# A minibinder on the strands and loops of an ASCH domain

The starting design was a 72-residue minibinder that laid one strand alongside a strand of its target, an ASCH domain-containing protein from Enterobacterales, and another along a target loop.

Target sequence: MDSEIALFWLKIVQQHPELEGRIYHAEHFGTPGDLAQQLSELIVSGEKYATCGALDEYWHEGMTIPTAGYLTIVLDGHEKPVAAIETTQISLRRFRDVDAIFAAAEGEGDKSLAYWRQAHQAFFETSQLAIGKTFSEDMWLVCEHFRVLGVAETTTAPI

Starting binder: DDDDSLKVTVTDTELDINFTSPEAPPMLFVEIIGDTAILFAILDDDPDDVLWTIEFNLDTGEVEVEEHDDDN

Modelled complex:
Amino acid sequence: MDSEIALFWLKIVQQHPELEGRIYHAEHFGTPGDLAQQLSELIVSGEKYATCGALDEYWHEGMTIPTAGYLTIVLDGHEKPVAAIETTQISLRRFRDVDAIFAAAEGEGDKSLAYWRQAHQAFFETSQLAIGKTFSEDMWLVCEHFRVLGVAETTTAPI
Amino acid sequence: DDDDSLKVTVTDTELDINFTSPEAPPMLFVEIIGDTAILFAILDDDPDDVLWTIEFNLDTGEVEVEEHDDDN
């Protein structure tokens, strides 16, 4: 069941006693499998502290947008808890308005805006098609920043 | 009450949505009607108990915020 996630949360609360009793949710970033694994590793390493999604996909998928203070347990590509994060900021901006600072915070590839644009256009082309839409640079993104509260004990080699 | 607040900041390129709450952050539920996105701030999974509504025009970037009364 969810006992592994609950045990992980208890460890987080040991490190952050002020979080006792707080509501949290467990989820993965990106699509299940390899992408979720890769993104979870970037979060654990501290390289990724922002994420984004398409506003109209939130609507079509029935997903909710977190606000500052929201607590998430990050699952890896095998649905194992690997990090706890807290949302710190939510903004909406068009794809074309994503800047180099936000792209670097997403932590992917060489952390450049050019890499971010290429990777996210490819990603959104697929996800937009899945809801009957096409990619547009004018599409609105939900942009989220977060901070890492703690990570699972795996290796001792920080990045 | 005085510790709960919504602040929405609009610039040329982005809309910042910031809730201040001492206990639990609300979740935003999204509905899109034409050129308007409607974001409903809901505190405890009850979509009929909306704290704020943020209406955002996807073409112009204009924003309207409405605080809801529990009496309704």
């Amino acid at each position: 069941m969810d006992s592994e996630i609950a045990l992980f949360w208890l460890k987080i609360v040991q490190q952050h006693p002020e979080l006792e009793g707080r509501i949290y949710h467990a989820e993965h970033f990106g699509t299940p499998g390899d992408l979720a694994q890769q993104l979870s590793e970037l979060i654990v390493s501290g390289e990724k502290y922002a994420t984004c999604g398409a506003l109209d996909e939130y609507w079509h998928e029935g997903m909710t947008i977190p606000t500052a203070g929201y607590l998430t347990i990050v699952l890896d590509g095998h649905e194992k808890p690997v990090a706890a994060i807290e949302t710190t900021q939510i903004s909406l901006r068009r794809f074309r308005d994503v800047d180099a600072i936000f792209a670097a915070a997403e932590g992917e590839g060489d952390k450049s805006l050019a890499y971010w644009r290429q990777a996210h256009q490819a990603f959104f082309e697929t996800s937009q098609l899945a809801i009957g839409k096409t990619f547009s640079e004018d599409m609105w993104l939900v942009c989220e920043h977060f901070r890492v509260l703690g990570v699972a004990e795996t290796t001792t080699a920080p990045i | 009450d005085d510790d709960d607040s919504l602040k929405v900041t609009v610039t040329d390129t982005e809309l910042d949505i910031n809730f201040t709450s001492p206990e639990a952050p609300p979740m935003l539920f999204v509905e899109i009607i034409g050129d308007t996105a409607i974001l409903f701030a809901i505190l405890d999974d009850d979509p009929d108990d909306v704290l704020w509504t943020i209406e955002f025009n996807l073409d112009t970037g204009e924003v309207e915020v409405e605080e809801h009364d529990d009496d309704n």

The binder's L15 and I17 made backbone hydrogen bonds with target L92 and I90, while its P26 and L28 bonded to target T67 and I65. Binder V30 and I32 rested on the target helix bearing L55 and W59, and binder F56 and L58 lay against target W140.

All structures and outcomes here are predictions, with no measured affinity behind them. Each mutant was made from the best design so far and compared with it.

## The third strand and the target's loop and helix

The first mutant was P26N+A37I. P26 had bonded through its backbone to target T67, and A37 had grazed target L55. The predicted effect on binding was nil. N26 paired with the backbone of T67 and touched target G69 and Y70, and I37 reached L55, but other packing was lost, perhaps offsetting these additions.

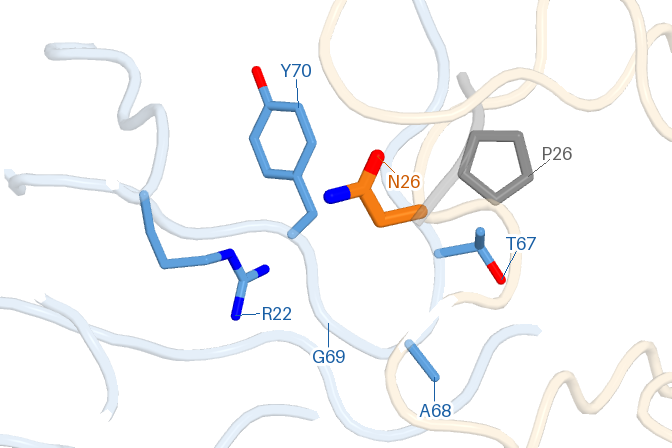
P26N beside target T67, G69 and Y70, with the old side chain gray, the new one orange and target residues blue. These views use one predicted model apiece and draw its polar contacts as dashes; the text goes by what most predictions agree on, which may be fewer bonds.

F29T+V30E replaced a ring lying on target T64 and a valine nestled among target L55, W59 and I65. The pair was predicted to be detrimental to binding. T29 scarcely reached T64, and E30 left L55, though it met target Y58 and hydrogen-bonded to the W59 backbone. Placing a carboxylate among nonpolar groups was a likely cost, but neither change was tested alone.

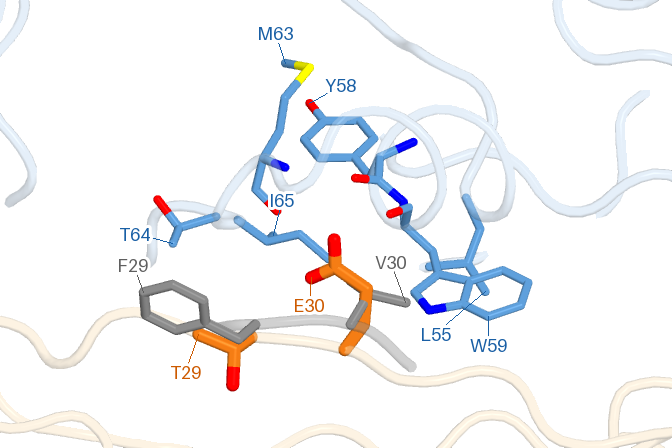
F29T+V30E with target L55, Y58, W59, T64 and I65.

P26E+I32F altered the proline at target T67 and an isoleucine lying on target L55, D56 and W59. It brought no shift in predicted binding. E26 formed a salt bridge with target R22, and F32 kept the isoleucine's partners. The helix apparently accepted a larger nonpolar group, while the new charge pair gave no evident benefit.

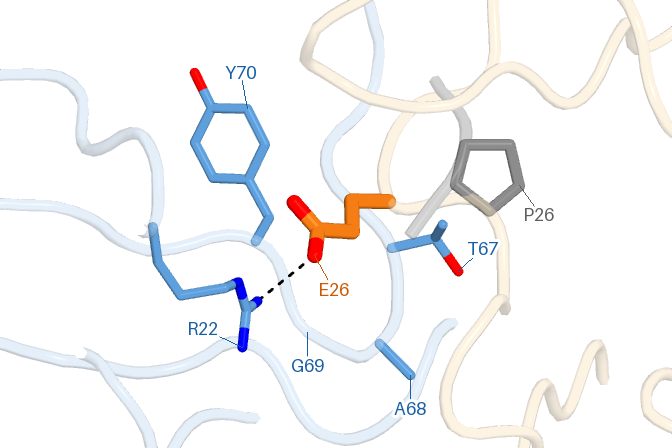
P26E near target R22, T67 and Y70.

M27L+I32F combined the same phenylalanine with replacement of a methionine that touched target T64, P66 and Y70. Compared with the best design so far, computed affinity was about the same. L27 held T64 and Y70 but missed P66, suggesting that this last contact was dispensable.

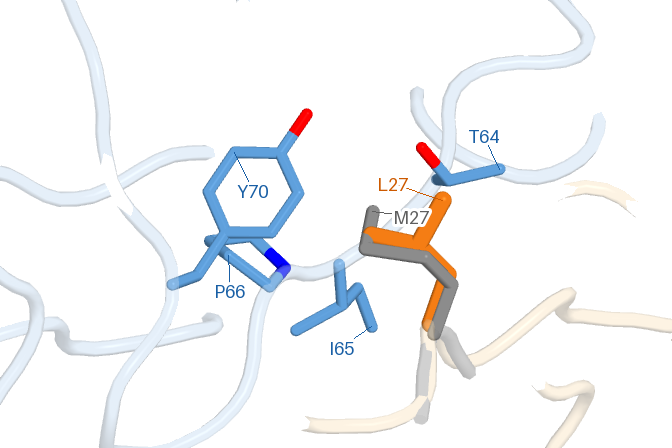
M27L with target T64, P66 and Y70.

In P25K+L28G, the proline had rested on target G69 and Y70, and the leucine on target I65 and T67. Modelling suggested that the pair hindered recognition. K25 touched target I23 instead, and G28 kept only the backbone bond to I65. Giving up packing at both positions may explain the loss, which could not be assigned to either alone.

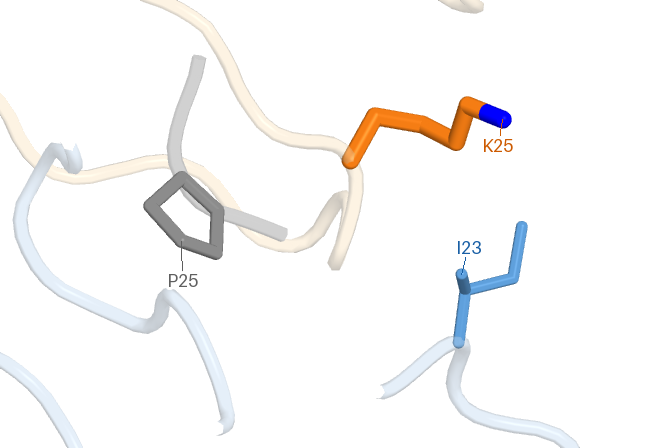
P25K near target I23, with the old binder laid onto the new pose.

## The second strand and the target's R93

E14W+L28H changed a glutamate salt-bridged to target R93 and the leucine on target I65 and T67. The predicted strength of binding persisted. The pose shifted, with W14 against target R93 and D99, and H28 against target T64 without the backbone bond to I65. New contacts elsewhere, including a hydrogen bond from binder D16 to target Q89, may have compensated.

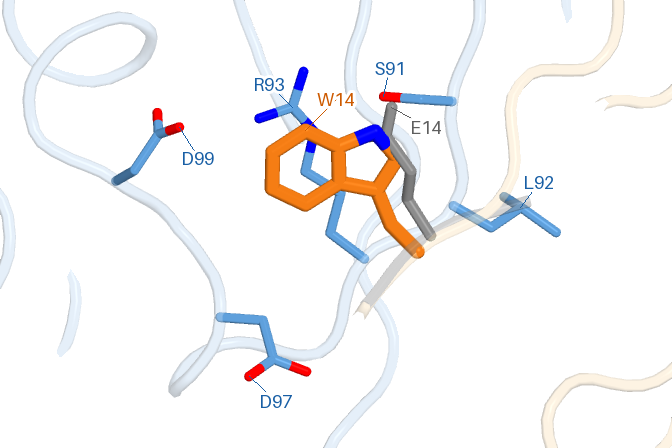
E14W with target R93, D97 and D99.

E14K+E31S reversed the charge facing target R93 and shortened a glutamate that only brushed target W59. The binding prediction was for no change. K14 lay against R93 despite their like charges, and S31 remained marginal, so the salt bridge seemed to contribute little.

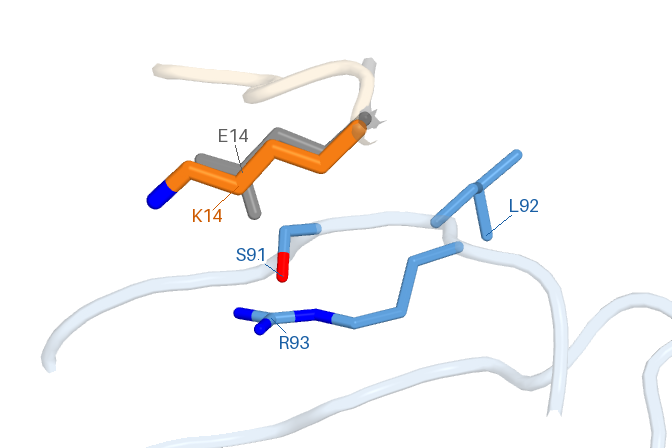
E14K beside target S91, L92 and R93.

L15R+V30R replaced the leucine that paired with and leaned on target L92, and the valine among target L55, W59 and I65. It was predicted to be severely detrimental to binding. The binder shifted, R15 had no lasting contact, and R30 barely reached W59. Long, charged side chains probably suited these nonpolar sites poorly, though their separate costs were unknown.

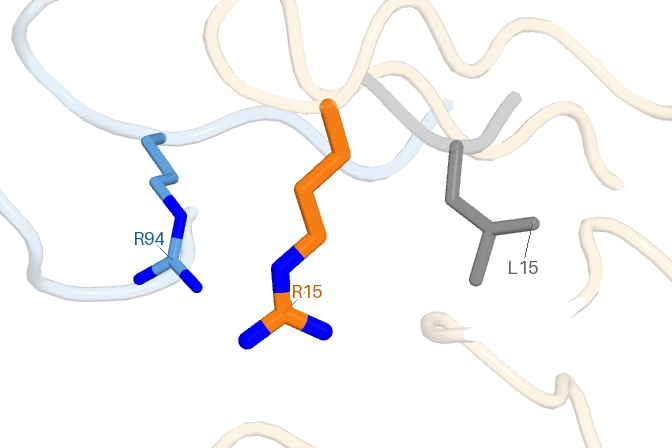
L15R near target R94, with the old binder laid onto the new pose.

E14A+I32S trimmed the partner of target R93 and the isoleucine on target L55, D56 and W59. A decline in predicted binding followed. A14 still touched R93, while S32 retained only W59. Since other mutants had lost the salt bridge without penalty, reduced nonpolar cover on the helix was the likelier cause.

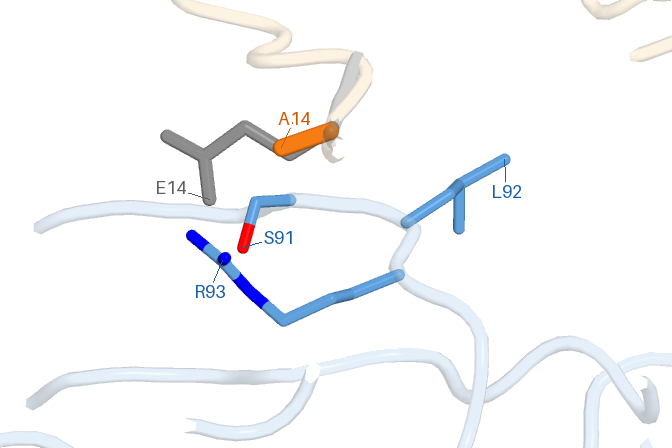
E14A beside target S91, L92 and R93.

## The binder's loops and the target's I23 and H25

E23G+D44E changed two loop residues with no persistent hold on the target. Against the best design so far, this mutant showed a gain in predicted affinity, and both changes were carried forward. The longer E44 reached target H25 with a hydrogen bond, and binder P25 met target A68. G23 made no steady contact but may have eased the loop's geometry, and either change could have been responsible.

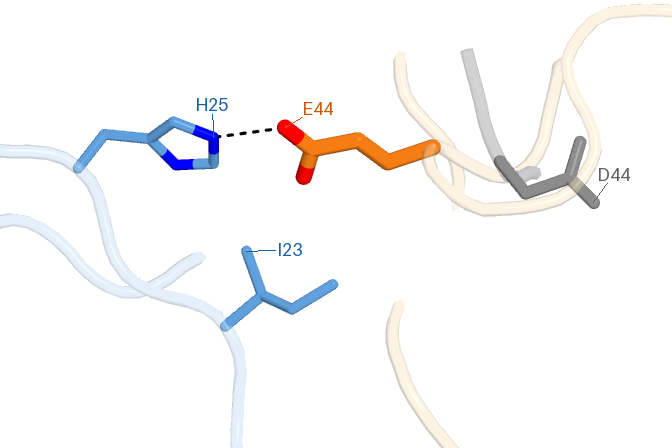
D44E with target I23 and H25.

## Along the target's T64 to Y70 loop

E14R+L28F replaced the glutamate paired with target R93 and the leucine on target I65 and T67. Modelling suggested no effect on recognition. R14 stayed against R93 despite the like charge. F28 packed only on T67 but kept the backbone bond to I65, so the pairing apparently tolerated a ring.

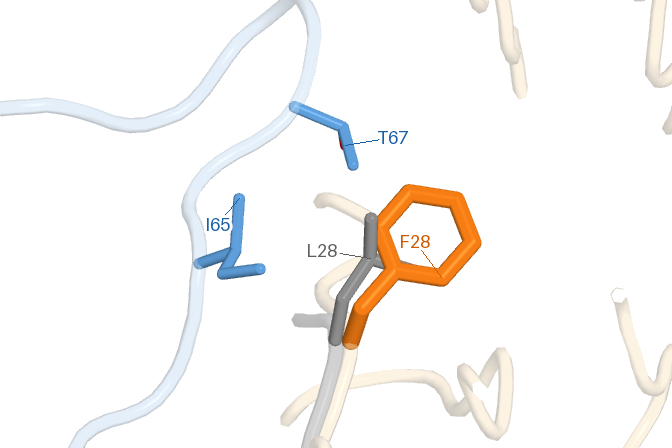
L28F with target I65 and T67.

L28V+F29I changed that same leucine and the ring on target T64. The expected strength of binding held. V28 kept its backbone bond and packing with target I65 but lost T67, and I29 hardly touched T64. The ring thus seemed unnecessary, pointing to V30E as the likelier fault in F29T+V30E.

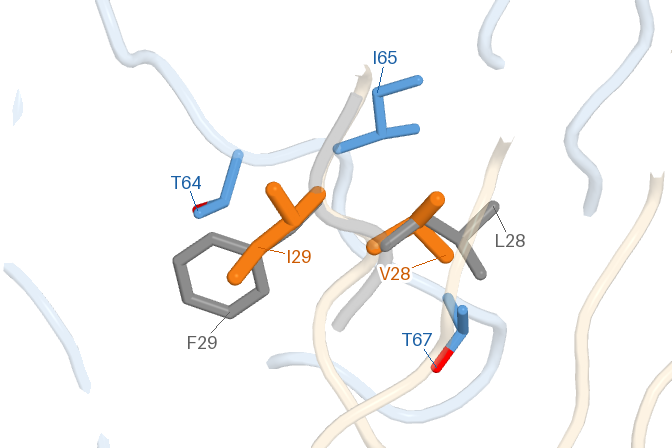
L28V+F29I with target T64, I65 and T67.

E14D+P26V shortened the partner of target R93 and replaced the proline bonded to target T67. The computed verdict on binding was no change. D14 preserved the salt bridge, and V26 added backbone pairing with T67. Unlike proline, valine has an amide hydrogen to donate, but that was evidently insufficient for a gain.

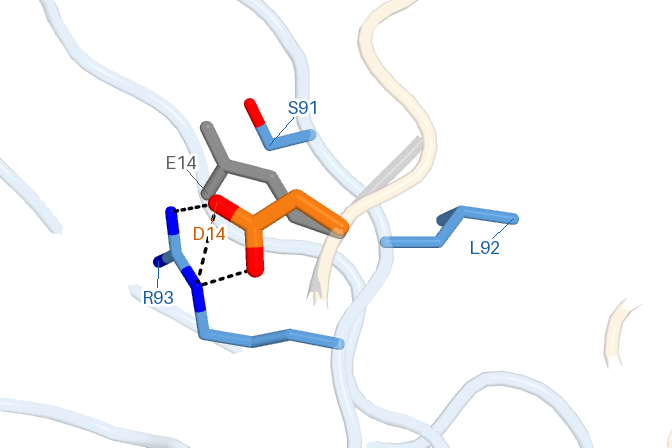
E14D beside target S91, L92 and R93.

F29Y+D59F altered the ring on target T64 and an aspartate whose backbone bonded to target R94. The pair was predicted to be neutral for binding. Both contacts survived, probably because tyrosine kept the ring and the bond to R94 needed no particular side chain.

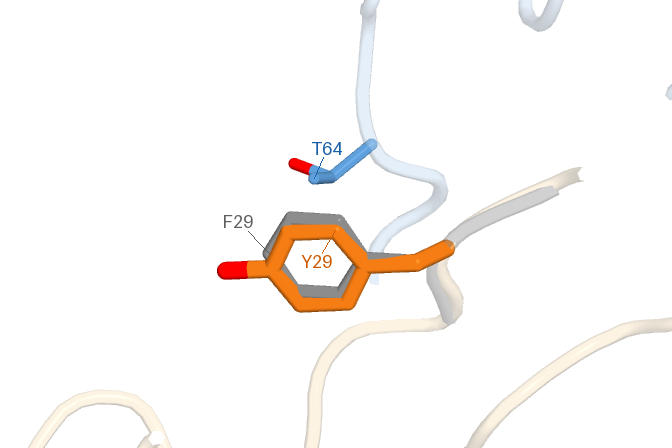
F29Y beside target T64.

P25Y+E44D changed the proline on target A68, G69 and Y70 and the glutamate bonded to target H25. No shift in predicted binding resulted. D44 lost that bond, while Y25 spread over target I23, H25, Y70 and L71 and bonded to the L71 backbone. The tyrosine may have made up the difference, or the glutamate's bond may have mattered little.

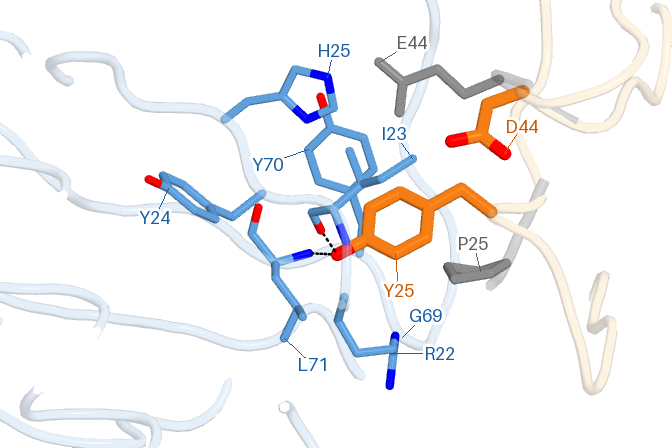
P25Y+E44D with target I23, H25, Y70 and L71.

P26G+M27I replaced the proline bonded to target T67 and the methionine on target T64 and Y70. Compared with the best design so far, computed affinity rose, and both changes were kept. G26 added backbone pairing with T67, and I27 retained the methionine's partners. Binder I17 now packed on target I90, and binder V30 traded target I65 for Y58. Other residues at position 26 had paired with T67 without a gain, so the strand-favoring, branched isoleucine may have helped, though it was not tested alone.

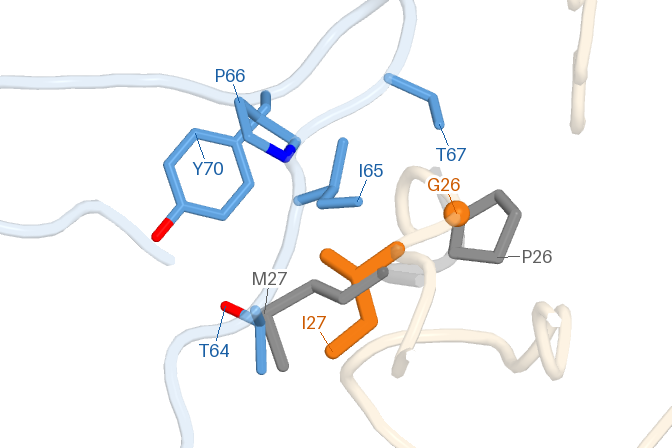
P26G+M27I with target T64, T67 and Y70.

## Around the target's W140 and W59

F29Q+G61L changed a ring that by now only grazed target T64 and a glycine with no stable contact. Modelling suggested that recognition was unaffected. Q29 stayed peripheral and L61 reached target W140, a gain perhaps offset as binder I17 lost its packing on target I90 and binder D59 its bond to target R94.

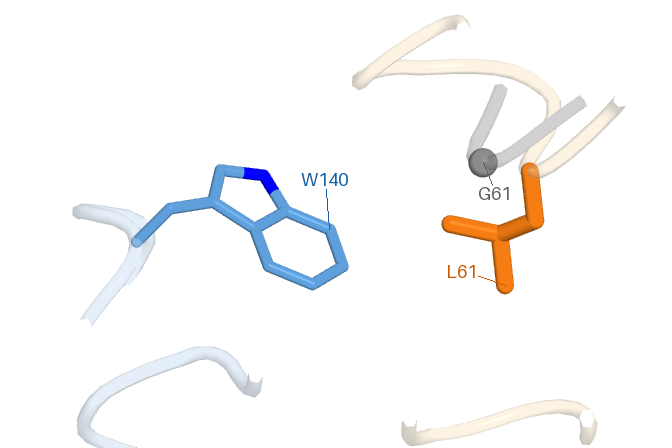
G61L beside target W140.

G26F+I32M replaced the glycine paired with target T67 and the isoleucine then touching target D56 and W59. Predicted binding strength stayed level. F26 kept the backbone bonds, suggesting that glycine itself was not required. M32 also reached target L55, consistent with the helix accepting various sizeable nonpolar groups.

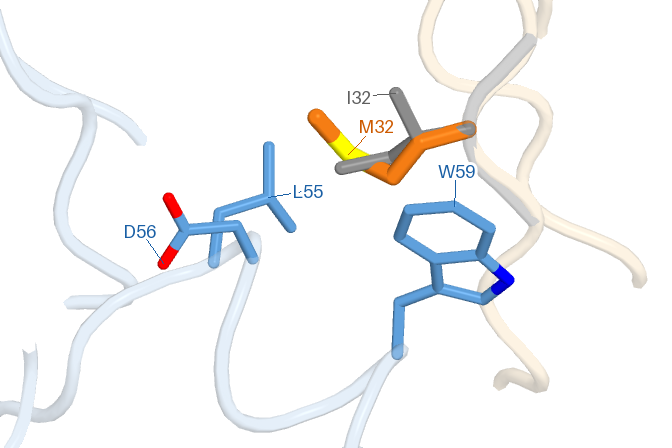
I32M with target L55, D56 and W59.

I27V+F56L reduced the side chain on target T64 and Y70 and the ring on target L92 and W140. The binding prediction was again unchanged. V27 kept both partners and L56 kept only W140, so smaller nonpolar groups apparently sufficed.

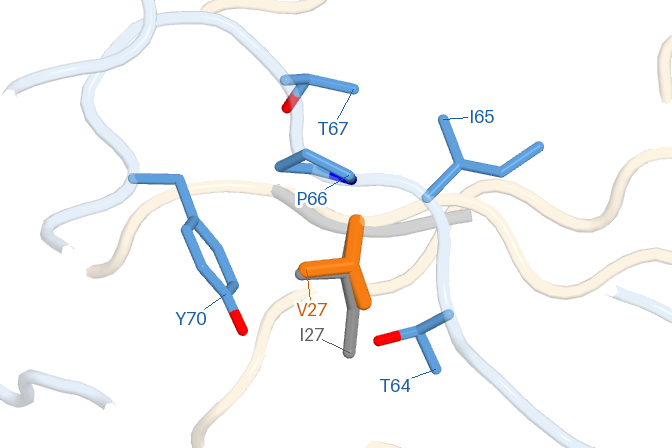
I27V with target T64, P66 and Y70.

## The whole interface

The best design overall carried E23G+P26G+M27I+D44E and was predicted to bind far better than the start, with a confidently modelled interface.

Final binder: DDDDSLKVTVTDTELDINFTSPGAPGILFVEIIGDTAILFAILEDDPDDVLWTIEFNLDTGEVEVEEHDDDN

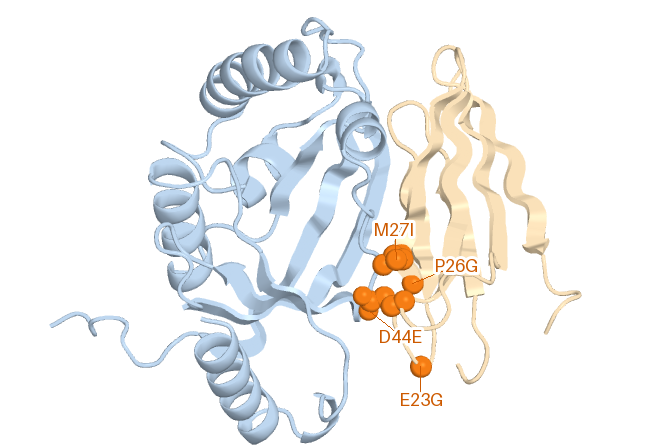
The final complex, with the target pale blue, the binder pale orange and side chains that differ from the start as orange spheres.

The predictions favored a binder held by backbone pairing, from its positions 15 and 17 to target L92 and I90, and from 26 and 28 to target T67 and I65. Around that frame they favored nonpolar side chains: leucine at 15, valine at 30, and isoleucine, methionine or phenylalanine at 32 against the target's W59 helix. Isoleucine or valine suited binder position 27, and phenylalanine or leucine at 56 covered target W140.

Glycine at binder position 23 with glutamate at 44 was favored as a pair, though the bond to target H25 did not appear essential. Binder positions 14, 26 and 29 accepted varied side chains, and salt bridges to target R93 or R22 brought no clear reward. The changes to avoid, each seen only within a pair, were a charge at binder position 30, arginine at 15, serine at 32, and lysine at 25 together with glycine at 28.